The target is Excisionase from Microbacteriaceae.

Target sequence: MPPTITNMRPAVYTDIRLDLAEASEMRNERGERRFGSMYTIRRRVKDGTLPYERVGIKYYVRLSALEALECMNVSTDRATAAIAELEIAANRVLAFSGPLSDEQCDRIAARLKGAA

Starting binder sequence: SPHIEIMDELIEIVEMSNGNRDIQRRATKTAIIVLEAAENMPPSPESEKLFKDAMARAERLMRVIAEQNNQ

Predicted starting complex, target first:
């Protein structure tokens, strides 16, 4: 199917502005909400993690901002899973080393704080 | 050595976390655990070198965190 008569422009020129309801209705290829429910999106606006534009009493978000947040969340999820695996690995290493000392922990932590 | 591998992976994870404070905190805590384990090994030239190497990596981790928080 050829492109329509719609102007084909770089993403900057076609960066769609959506109200929160429109953003919540976007779906991925599996039919799932791509950016979450309206409740989720409203929370992201309120907590400042999702850039928005306010026109009067209405809130709007750019598609590019939603996609940037989506990309950041995937990276965070991967980092969270990876750190959890390392916590398990560290505890296995520790299990063969004997009991922890609070004094030892405090000394190491202080040295690392000074290295920052 | 598993100590060094864990430390190197902690640094990599923090670098890809883009300044996420929860990841930074968990990585720091995990690094301390690994250092405690290394310090508790029976004294030997090998274990002393291991602790030094692990401590250097933990110090590098702290510098990465400081740089992220300075942006």
């Amino acid at each position: 199917m050829p492109p329509t008569i719609t102007n084909m422009r770089p993403a900057v020129y076609t960066d769609i502005r959506l109200d929160l309801a429109e953003a919540s209705e976007m779906r991925n290829e599996r039919g799932e909400r791509r950016f979450g429910s309206m409740y989720t999106i409203r929370r992201r606006v309120k907590d400042g993690t999702l850039p928005y534009e306010r026109v009067g009493i209405k809130y709007y978000v750019r598609l590019s901002a939603l996609e940037a947040l989506e990309c950041m969340n995937v990276s965070t999820d991967r980092a969270t899973a990876a750190i959890a695996e390392l916590e398990i690995a560290a505890n296995r290493v520790l299990a063969f080393s004997g009991p922890l000392s609070d004094e030892q922990c405090d000394r190491i932590a202080a040295r690392l704080k000074g290295a920052a | 050595s598993p100590h060094i591998e864990i430390m190197d992976e902690l640094i990599e994870i923090v670098e890809m976390s883009n300044g996420n404070r929860d990841i930074q905190r968990r990585a720091t805590k995990t690094a301390i655990i690994v250092l405690e384990a290394a310090e508790n090994m029976p004294p030997s030239p090998e274990s002393e070198k291991l602790f030094k190497d692990a401590m250097a990596r933990a110090e590098r981790l702290m510098r990465v965190i400081a740089e992220q928080n300075n942006q």

Every structure and every effect on binding described here comes from computation, not from experiment.

## Mutant 1: p.Met62Leu

The edit p.Met62Leu changes a residue in binder helix 3 that rests against target Leu112 and Ala116. As a result of this edit, predicted affinity decreases. The mutant cannot be placed reliably on the target, so there are no new contacts to explain the loss. The starting design remains the incumbent.

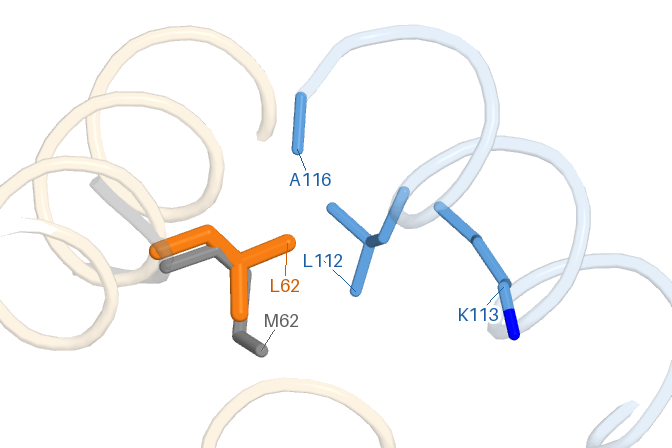
The edit p.Met62Leu, with the old side chain in gray, the new one in orange, and target Leu112, Lys113 and Ala116 in blue. Here and below, any dashes link polar atoms that lie close in one sampled model; the text counts only contacts that most of the models share.

## Mutant 2: p.Ile23Leu

Binder Ile23, in helix 2, lies against target Ala79 and Thr80. The p.Ile23Leu mutant's modelled engagement with the target likely remains steady, and the incumbent stays. Leucine keeps both partners, while binder Leu10 picks up target Ile83 and binder Ile13 loses target Ala79. Either hydrophobic isomer appears to fit.

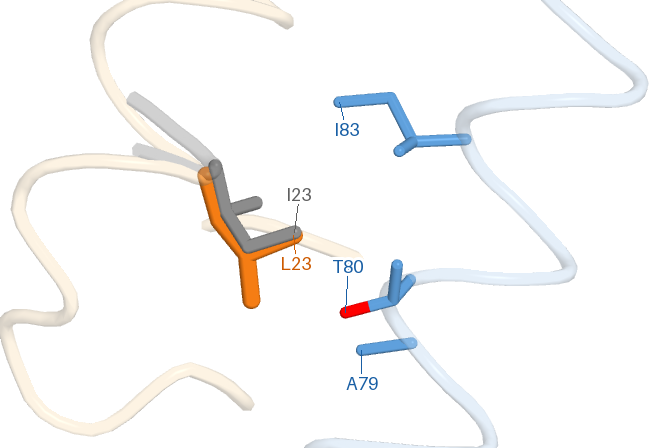
The edit p.Ile23Leu beside target Ala79, Thr80 and Ile83.

## Mutant 3: p.Ile32Leu

Further along helix 2, binder Ile32 meets target Ile108 and Ala109. With p.Ile32Leu in place, computed binding falls, and the edit is dropped. No dependable bound structure emerges. Since the two side chains match in size and differ in where they branch, this patch may be sensitive to shape.

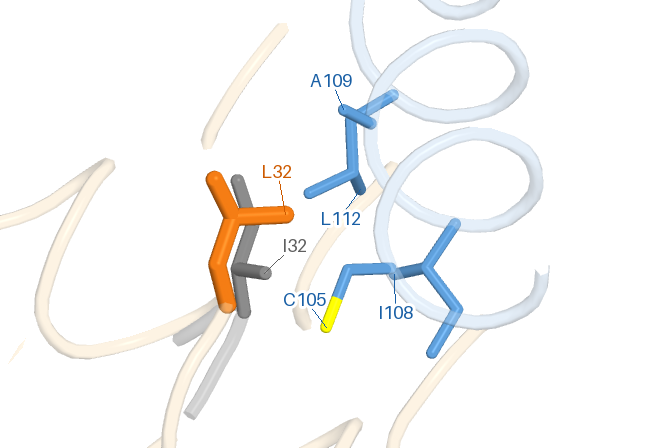
The edit p.Ile32Leu among target Cys105, Ile108, Ala109 and Leu112.

## Mutant 4: p.Arg26Asn

Binder Arg26, in helix 2, lies along target Ile83 and forms a salt bridge with target Glu87. The p.Arg26Asn mutant's predicted binding is weaker than that of the incumbent, which is retained. The mutant's position on the target is uncertain, but a short, neutral asparagine would presumably give up both the charge pairing and much of the nonpolar contact.

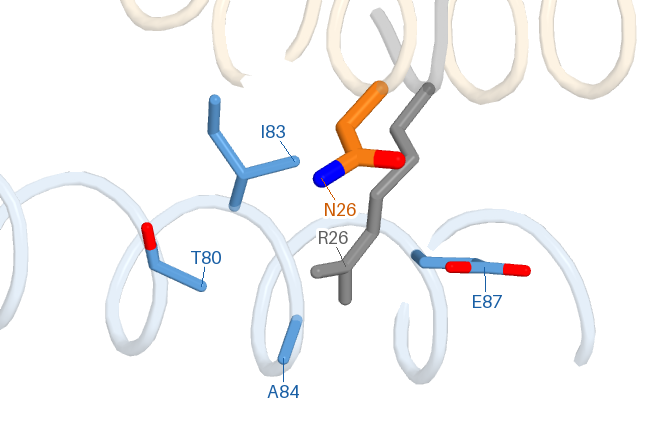
The edit p.Arg26Asn with target Thr80, Ile83, Ala84 and Glu87.

## Mutant 5: p.Glu9Gly

The edit p.Glu9Gly removes a side chain in binder helix 1 that leans on target Leu86. As a result, predicted affinity increases, and this mutant becomes the incumbent. Gly9 only grazes that leucine, but binder Ile6 now reaches target Ala90 and binder Leu10 reaches target Ile83. Taking a charged group away from a hydrophobic surface may let these neighbours settle closer, outweighing glycine's usual cost to helix stability.

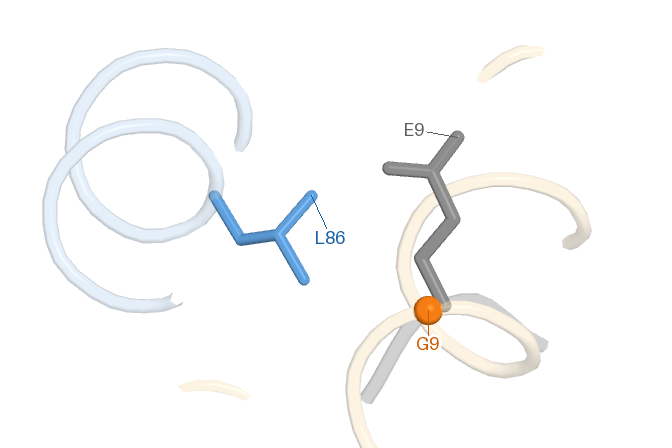
The edit p.Glu9Gly next to target Leu86.

## Mutant 6: p.Asn69Arg

Binder Asn69, near the end of helix 3, has no lasting contact with the target. The p.Asn69Arg mutant's engagement likely remains steady in the model. Arginine finds no partner either, which probably explains why the added charge matters little. The edit is not kept.

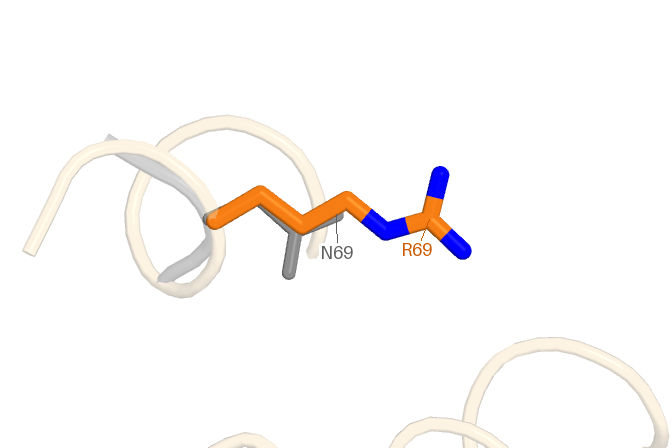
The edit p.Asn69Arg, with no target residue near enough to draw.

## Mutant 7: p.Ala58Gly

Binder Ala58, in helix 3, sits against target Leu112. With p.Ala58Gly in place, predicted binding rises, and the edit joins Gly9 in the incumbent. Glycine makes only glancing contact with Leu112, which is now met by binder Met55. Losing the methyl group plausibly makes room for the longer methionine to close in on the target leucine.

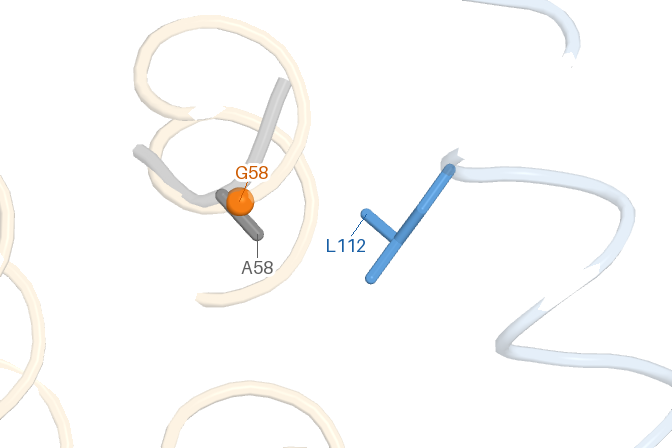
The edit p.Ala58Gly facing target Leu112.

## Mutant 8: p.Arg26Ile

The edit p.Arg26Ile puts a branched hydrophobic residue in place of the binder arginine that touches target Ile83 and pairs with target Glu87. This mutant's computed binding is far weaker than that of the incumbent, so Arg26 stays. No trustworthy bound arrangement is found. Both a polar and a nonpolar replacement have now lost ground, suggesting that the position needs arginine's reach, its positive charge, or both.

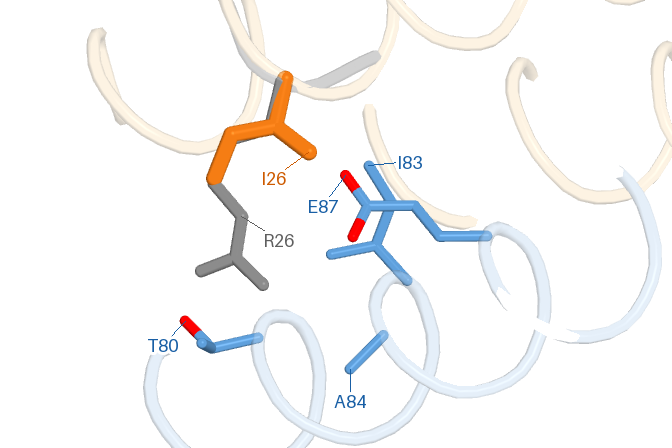
The edit p.Arg26Ile near target Thr80, Ile83, Ala84 and Glu87.

## Mutant 9: p.Ile6Lys

Binder Ile6, in helix 1, covers target Ala89. As a result of p.Ile6Lys, predicted affinity decreases sharply, and the incumbent is unchanged. The model leaves the mutant's placement unresolved. A likely cause is that lysine brings a charge onto a nonpolar stretch of the target helix, where little would compensate for stripping away its surrounding water.

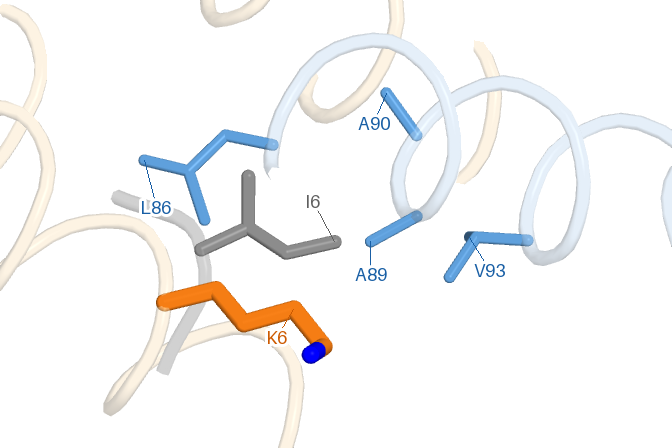
The p.Ile6Lys mutant overlaid on the earlier design's pose, with target Leu86, Ala89, Ala90 and Val93.

## Mutant 10: p.Gly9Ala, p.Ile33Val, p.Glu36Arg and p.Glu59Asn

This mutant combines p.Gly9Ala in helix 1, p.Ile33Val and p.Glu36Arg in helix 2, and p.Glu59Asn in helix 3. In the incumbent, Gly9 skims target Leu86, and Ile33 meets target Ala90 and Leu94. Binder Glu36 lies against target Leu100, Gln104, Cys105 and Ile108, with a backbone hydrogen bond to Gln104. Binder Glu59 forms a salt bridge with target Arg111 and touches target Ala115. The mutant's predicted engagement likely fades a great deal, and none of the edits is kept.

Ala9 sits against target Leu86, and Val33 keeps the isoleucine's partners. Arg36 retains the glutamate's contacts and adds hydrogen bonds to target Gln104 and the backbone of target Ser101. However, Asn59 only brushes target Arg111 and Leu112, and binder Leu10 and Ile23 both leave target Ile83. The lost salt bridge and looser packing may outweigh the new hydrogen bonds, though no single edit can be blamed.

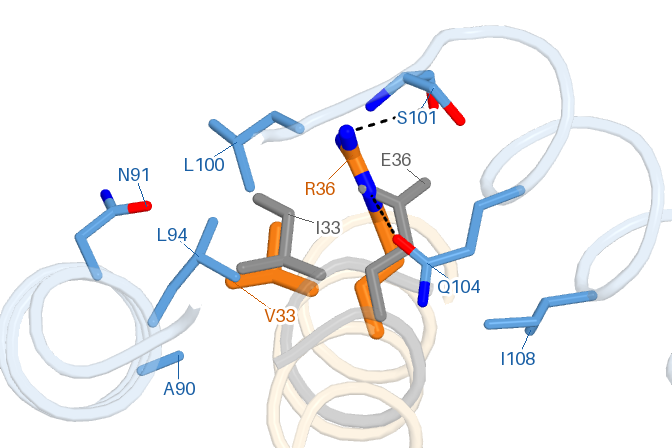
The edits p.Glu36Arg and p.Ile33Val with target Ala90, Leu94, Leu100, Ser101, Gln104 and Ile108.

## Mutant 11: p.Ile13Thr, p.Arg25Lys, p.Leu35Ile and p.Glu36Met

Here p.Ile13Thr in helix 1 accompanies p.Arg25Lys, p.Leu35Ile and p.Glu36Met in helix 2. Binder Ile13 spans target Ala79, Ala82, Ile83 and Leu86, while binder Arg25 has no regular partner. Binder Leu35 touches target Ile108 and Leu112, and binder Glu36 sits among target Leu100, Gln104, Cys105 and Ile108. With these edits in place, modelled binding rises, and all four enter the incumbent.

Ile35 and Met36 keep their predecessors' contacts, and Lys25 stays free of the target. Thr13 loses target Leu86, binder Leu10 and Ile23 lose target Ile83, and binder Ile33 loses target Ala90. Meanwhile, binder Asn18 comes to rest on target Met72 and hydrogen bonds to its backbone. An uncharged residue at position 36 may better suit its largely nonpolar surroundings, but the gain can be assigned only to the combination.

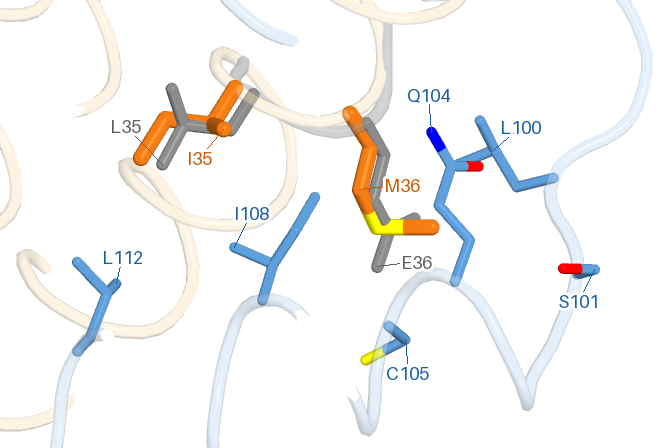
The edits p.Glu36Met and p.Leu35Ile with target Leu100, Gln104, Cys105, Ile108 and Leu112.

## Mutant 12: p.Thr13Ile and p.Met36Ala

The edit p.Thr13Ile restores isoleucine where binder Thr13 touches target Ala79, Ala82 and Ile83. Alongside it, p.Met36Ala shortens the binder side chain that meets target Leu100, Gln104, Cys105 and Ile108. This mutant's predicted binding is stronger than that of the incumbent, which it replaces.

Ile13 regains target Leu86, and binder Leu10 and Ile23 return to target Ile83. Ala36 still touches target Leu100 and Gln104 and keeps the backbone hydrogen bond to the latter, while binder Ile32 takes over contact with target Cys105. Binder Asn18 lets go of target Met72, so that interaction seems dispensable. Fuller hydrophobic coverage around target Ile83 is a plausible reason for the gain, although neither edit is tested alone.

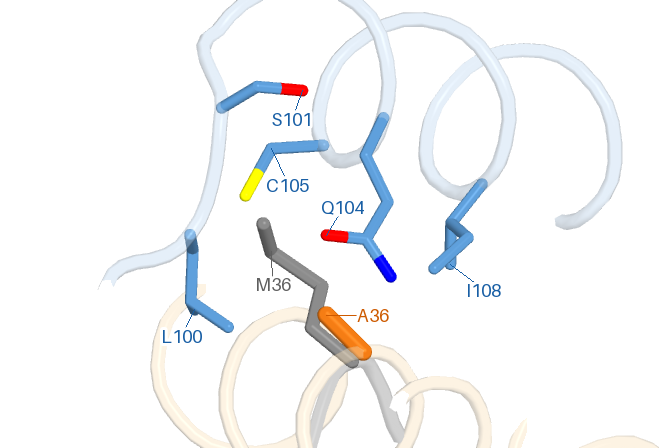
The edit p.Met36Ala beside target Leu100, Ser101, Gln104, Cys105 and Ile108.

## Mutant 13: p.Ile13Lys, p.Arg26Lys, p.Ile32Leu and p.Ile35Leu

The edits p.Ile13Lys, p.Arg26Lys, p.Ile32Leu and p.Ile35Leu come together. Binder Ile13 covers target Ala79, Ala82, Ile83 and Leu86, and binder Arg26 engages target Ile83 and Glu87. Binder Ile32 meets target Cys105, Ile108 and Ala109, and binder Ile35 meets target Ile108 and Leu112. As a result of these edits, computed affinity decreases, and the set is discarded.

Lys13 keeps only target Ala82 and Ile83. Lys26 hardly reaches target Thr80 and Ile83 and loses the salt bridge, although binder Lys29 now pairs with target Glu87. Leu32 trades target Cys105 for Leu112, and Leu35 keeps the same partners. Binder Ile6 gains target Leu86 and Ala90, but binder Leu10 and Ile23 lose target Ile83, and binder Ile33 loses target Leu100. Thinner packing around Ile83 may contribute, as may p.Ile32Leu, which is unfavorable alone in mutant 3.

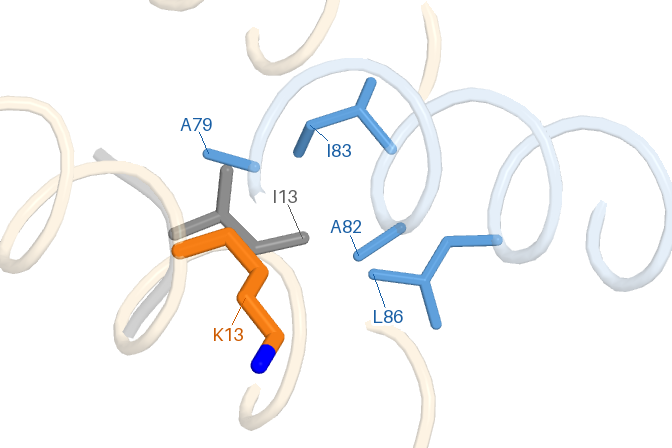
The edit p.Ile13Lys with target Ala79, Ala82, Ile83 and Leu86.

## Mutant 14: p.Ala37Ser and p.Ala56Glu

Binder Ala37, in helix 2, lightly brushes target Val93, Ser97 and Leu100, while binder Ala56, in helix 3, makes no consistent contact. With p.Ala37Ser and p.Ala56Glu, modelled engagement likely remains steady, and neither edit is adopted. Ser37 hydrogen bonds to target Ser97 and to the backbone of target Val93, while Glu56 finds no partner. The new bonds may simply replace ones these groups would otherwise make with water.

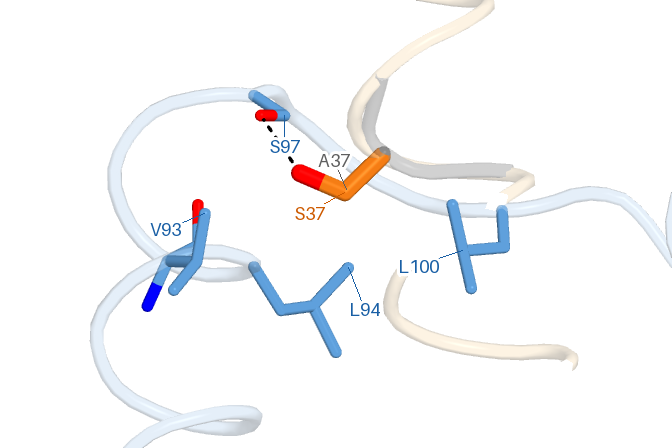
The edit p.Ala37Ser near target Val93, Leu94, Ser97 and Leu100.

## Mutant 15: p.Ile23Leu

In the current incumbent, Ile23 touches target Ile83 as well as Ala79 and Thr80. With p.Ile23Leu in place, predicted binding stays level, so isoleucine is retained. Leucine holds on to target Ala79 and Ile83 but gives up Thr80. As in mutant 2, the exact branching seems unimportant here.

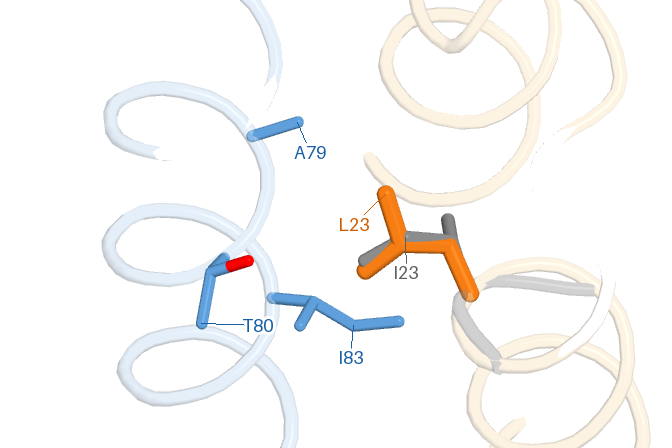
The edit p.Ile23Leu against target Ala79, Thr80 and Ile83.

## Mutant 16: p.Val64Ile

Binder Val64, in helix 3, makes no sustained contact with the target. The p.Val64Ile mutant's expected binding is on par with that of the incumbent, and the edit is left out. Isoleucine also stays off the interface, so its extra carbon presumably has nothing on the target to cover.

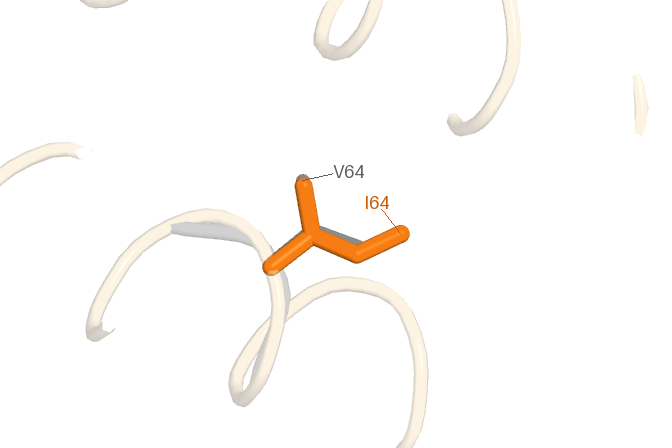
The edit p.Val64Ile, with no target residue within drawing range.

## Mutant 17: p.Met62Leu

Binder Met62, in helix 3, now rests on target Leu112 alone. Following p.Met62Leu, predicted affinity holds, and the incumbent keeps its methionine. Leucine preserves the contact. The same edit is unfavorable in mutant 1, where methionine also reaches target Ala116, so its effect seems to depend on how the surrounding sequence seats this helix.

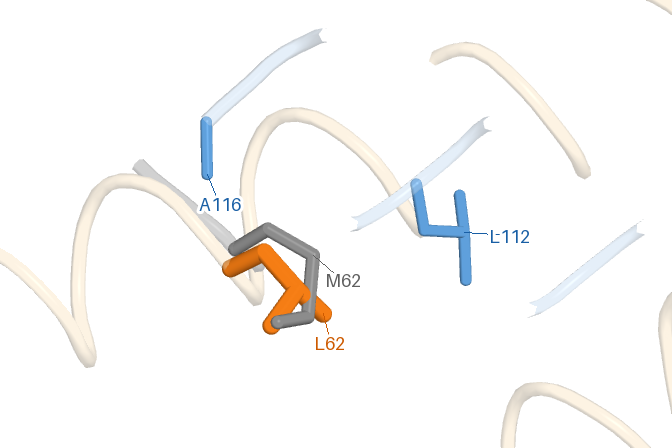
The edit p.Met62Leu beside target Leu112 and Ala116.

## The resulting design

The best design overall is mutant 12. Relative to the start, it carries p.Glu9Gly, p.Arg25Lys, p.Leu35Ile, p.Glu36Ala and p.Ala58Gly. Its predicted binding is far stronger than that of the starting design, and its interface is modelled with confidence.

Final binder sequence: SPHIEIMDGLIEIVEMSNGNRDIQKRATKTAIIVIAAAENMPPSPESEKLFKDAMARGERLMRVIAEQNNQ

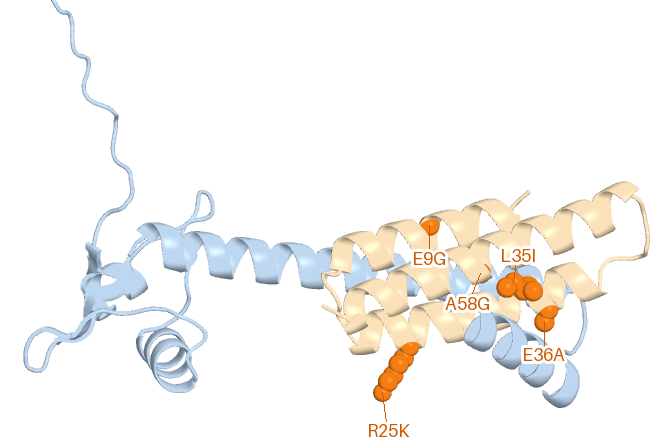
The whole final complex, with the target in pale blue, the binder in pale orange and the side chains that differ from the start as orange spheres.

## What this target wants from a binder

The predictions favor a broad hydrophobic face across two helical stretches of the target. Binder Pro2, His3, Ile6, Leu10, Ile13, Ile23 and Val34 cover the stretch from target Ala79 to Val93, and binder Ile33 spans target Leu94 and Leu100. Binder Ile32, Ile35, Met55 and Met62 cover the stretch around target Ile108 and Leu112. Isoleucine is the best-supported choice at binder positions 6, 13 and 32, whereas position 23 accepts leucine too.

Polar contacts complete the modelled interface. Binder Arg26 pairs with target Glu87, binder Glu59 with target Arg111, and binder Glu39 with target Arg107, while binder Glu39 and Asn40 hydrogen bond to target Gln104. Of these binder residues, only Arg26 is tested by single edits, and both replacements lower predicted binding.

Small residues are favored where they appear to let neighbours pack: glycine at binder positions 9 and 58 and, less certainly, alanine at 36. Extra hydrogen bonds at position 37 and edits away from the interface bring no clear predicted benefit. The predictions argue against putting charge into the hydrophobic face at position 6 and probably 13, against replacing Arg26, and more tentatively against giving up the salt bridge made by Glu59.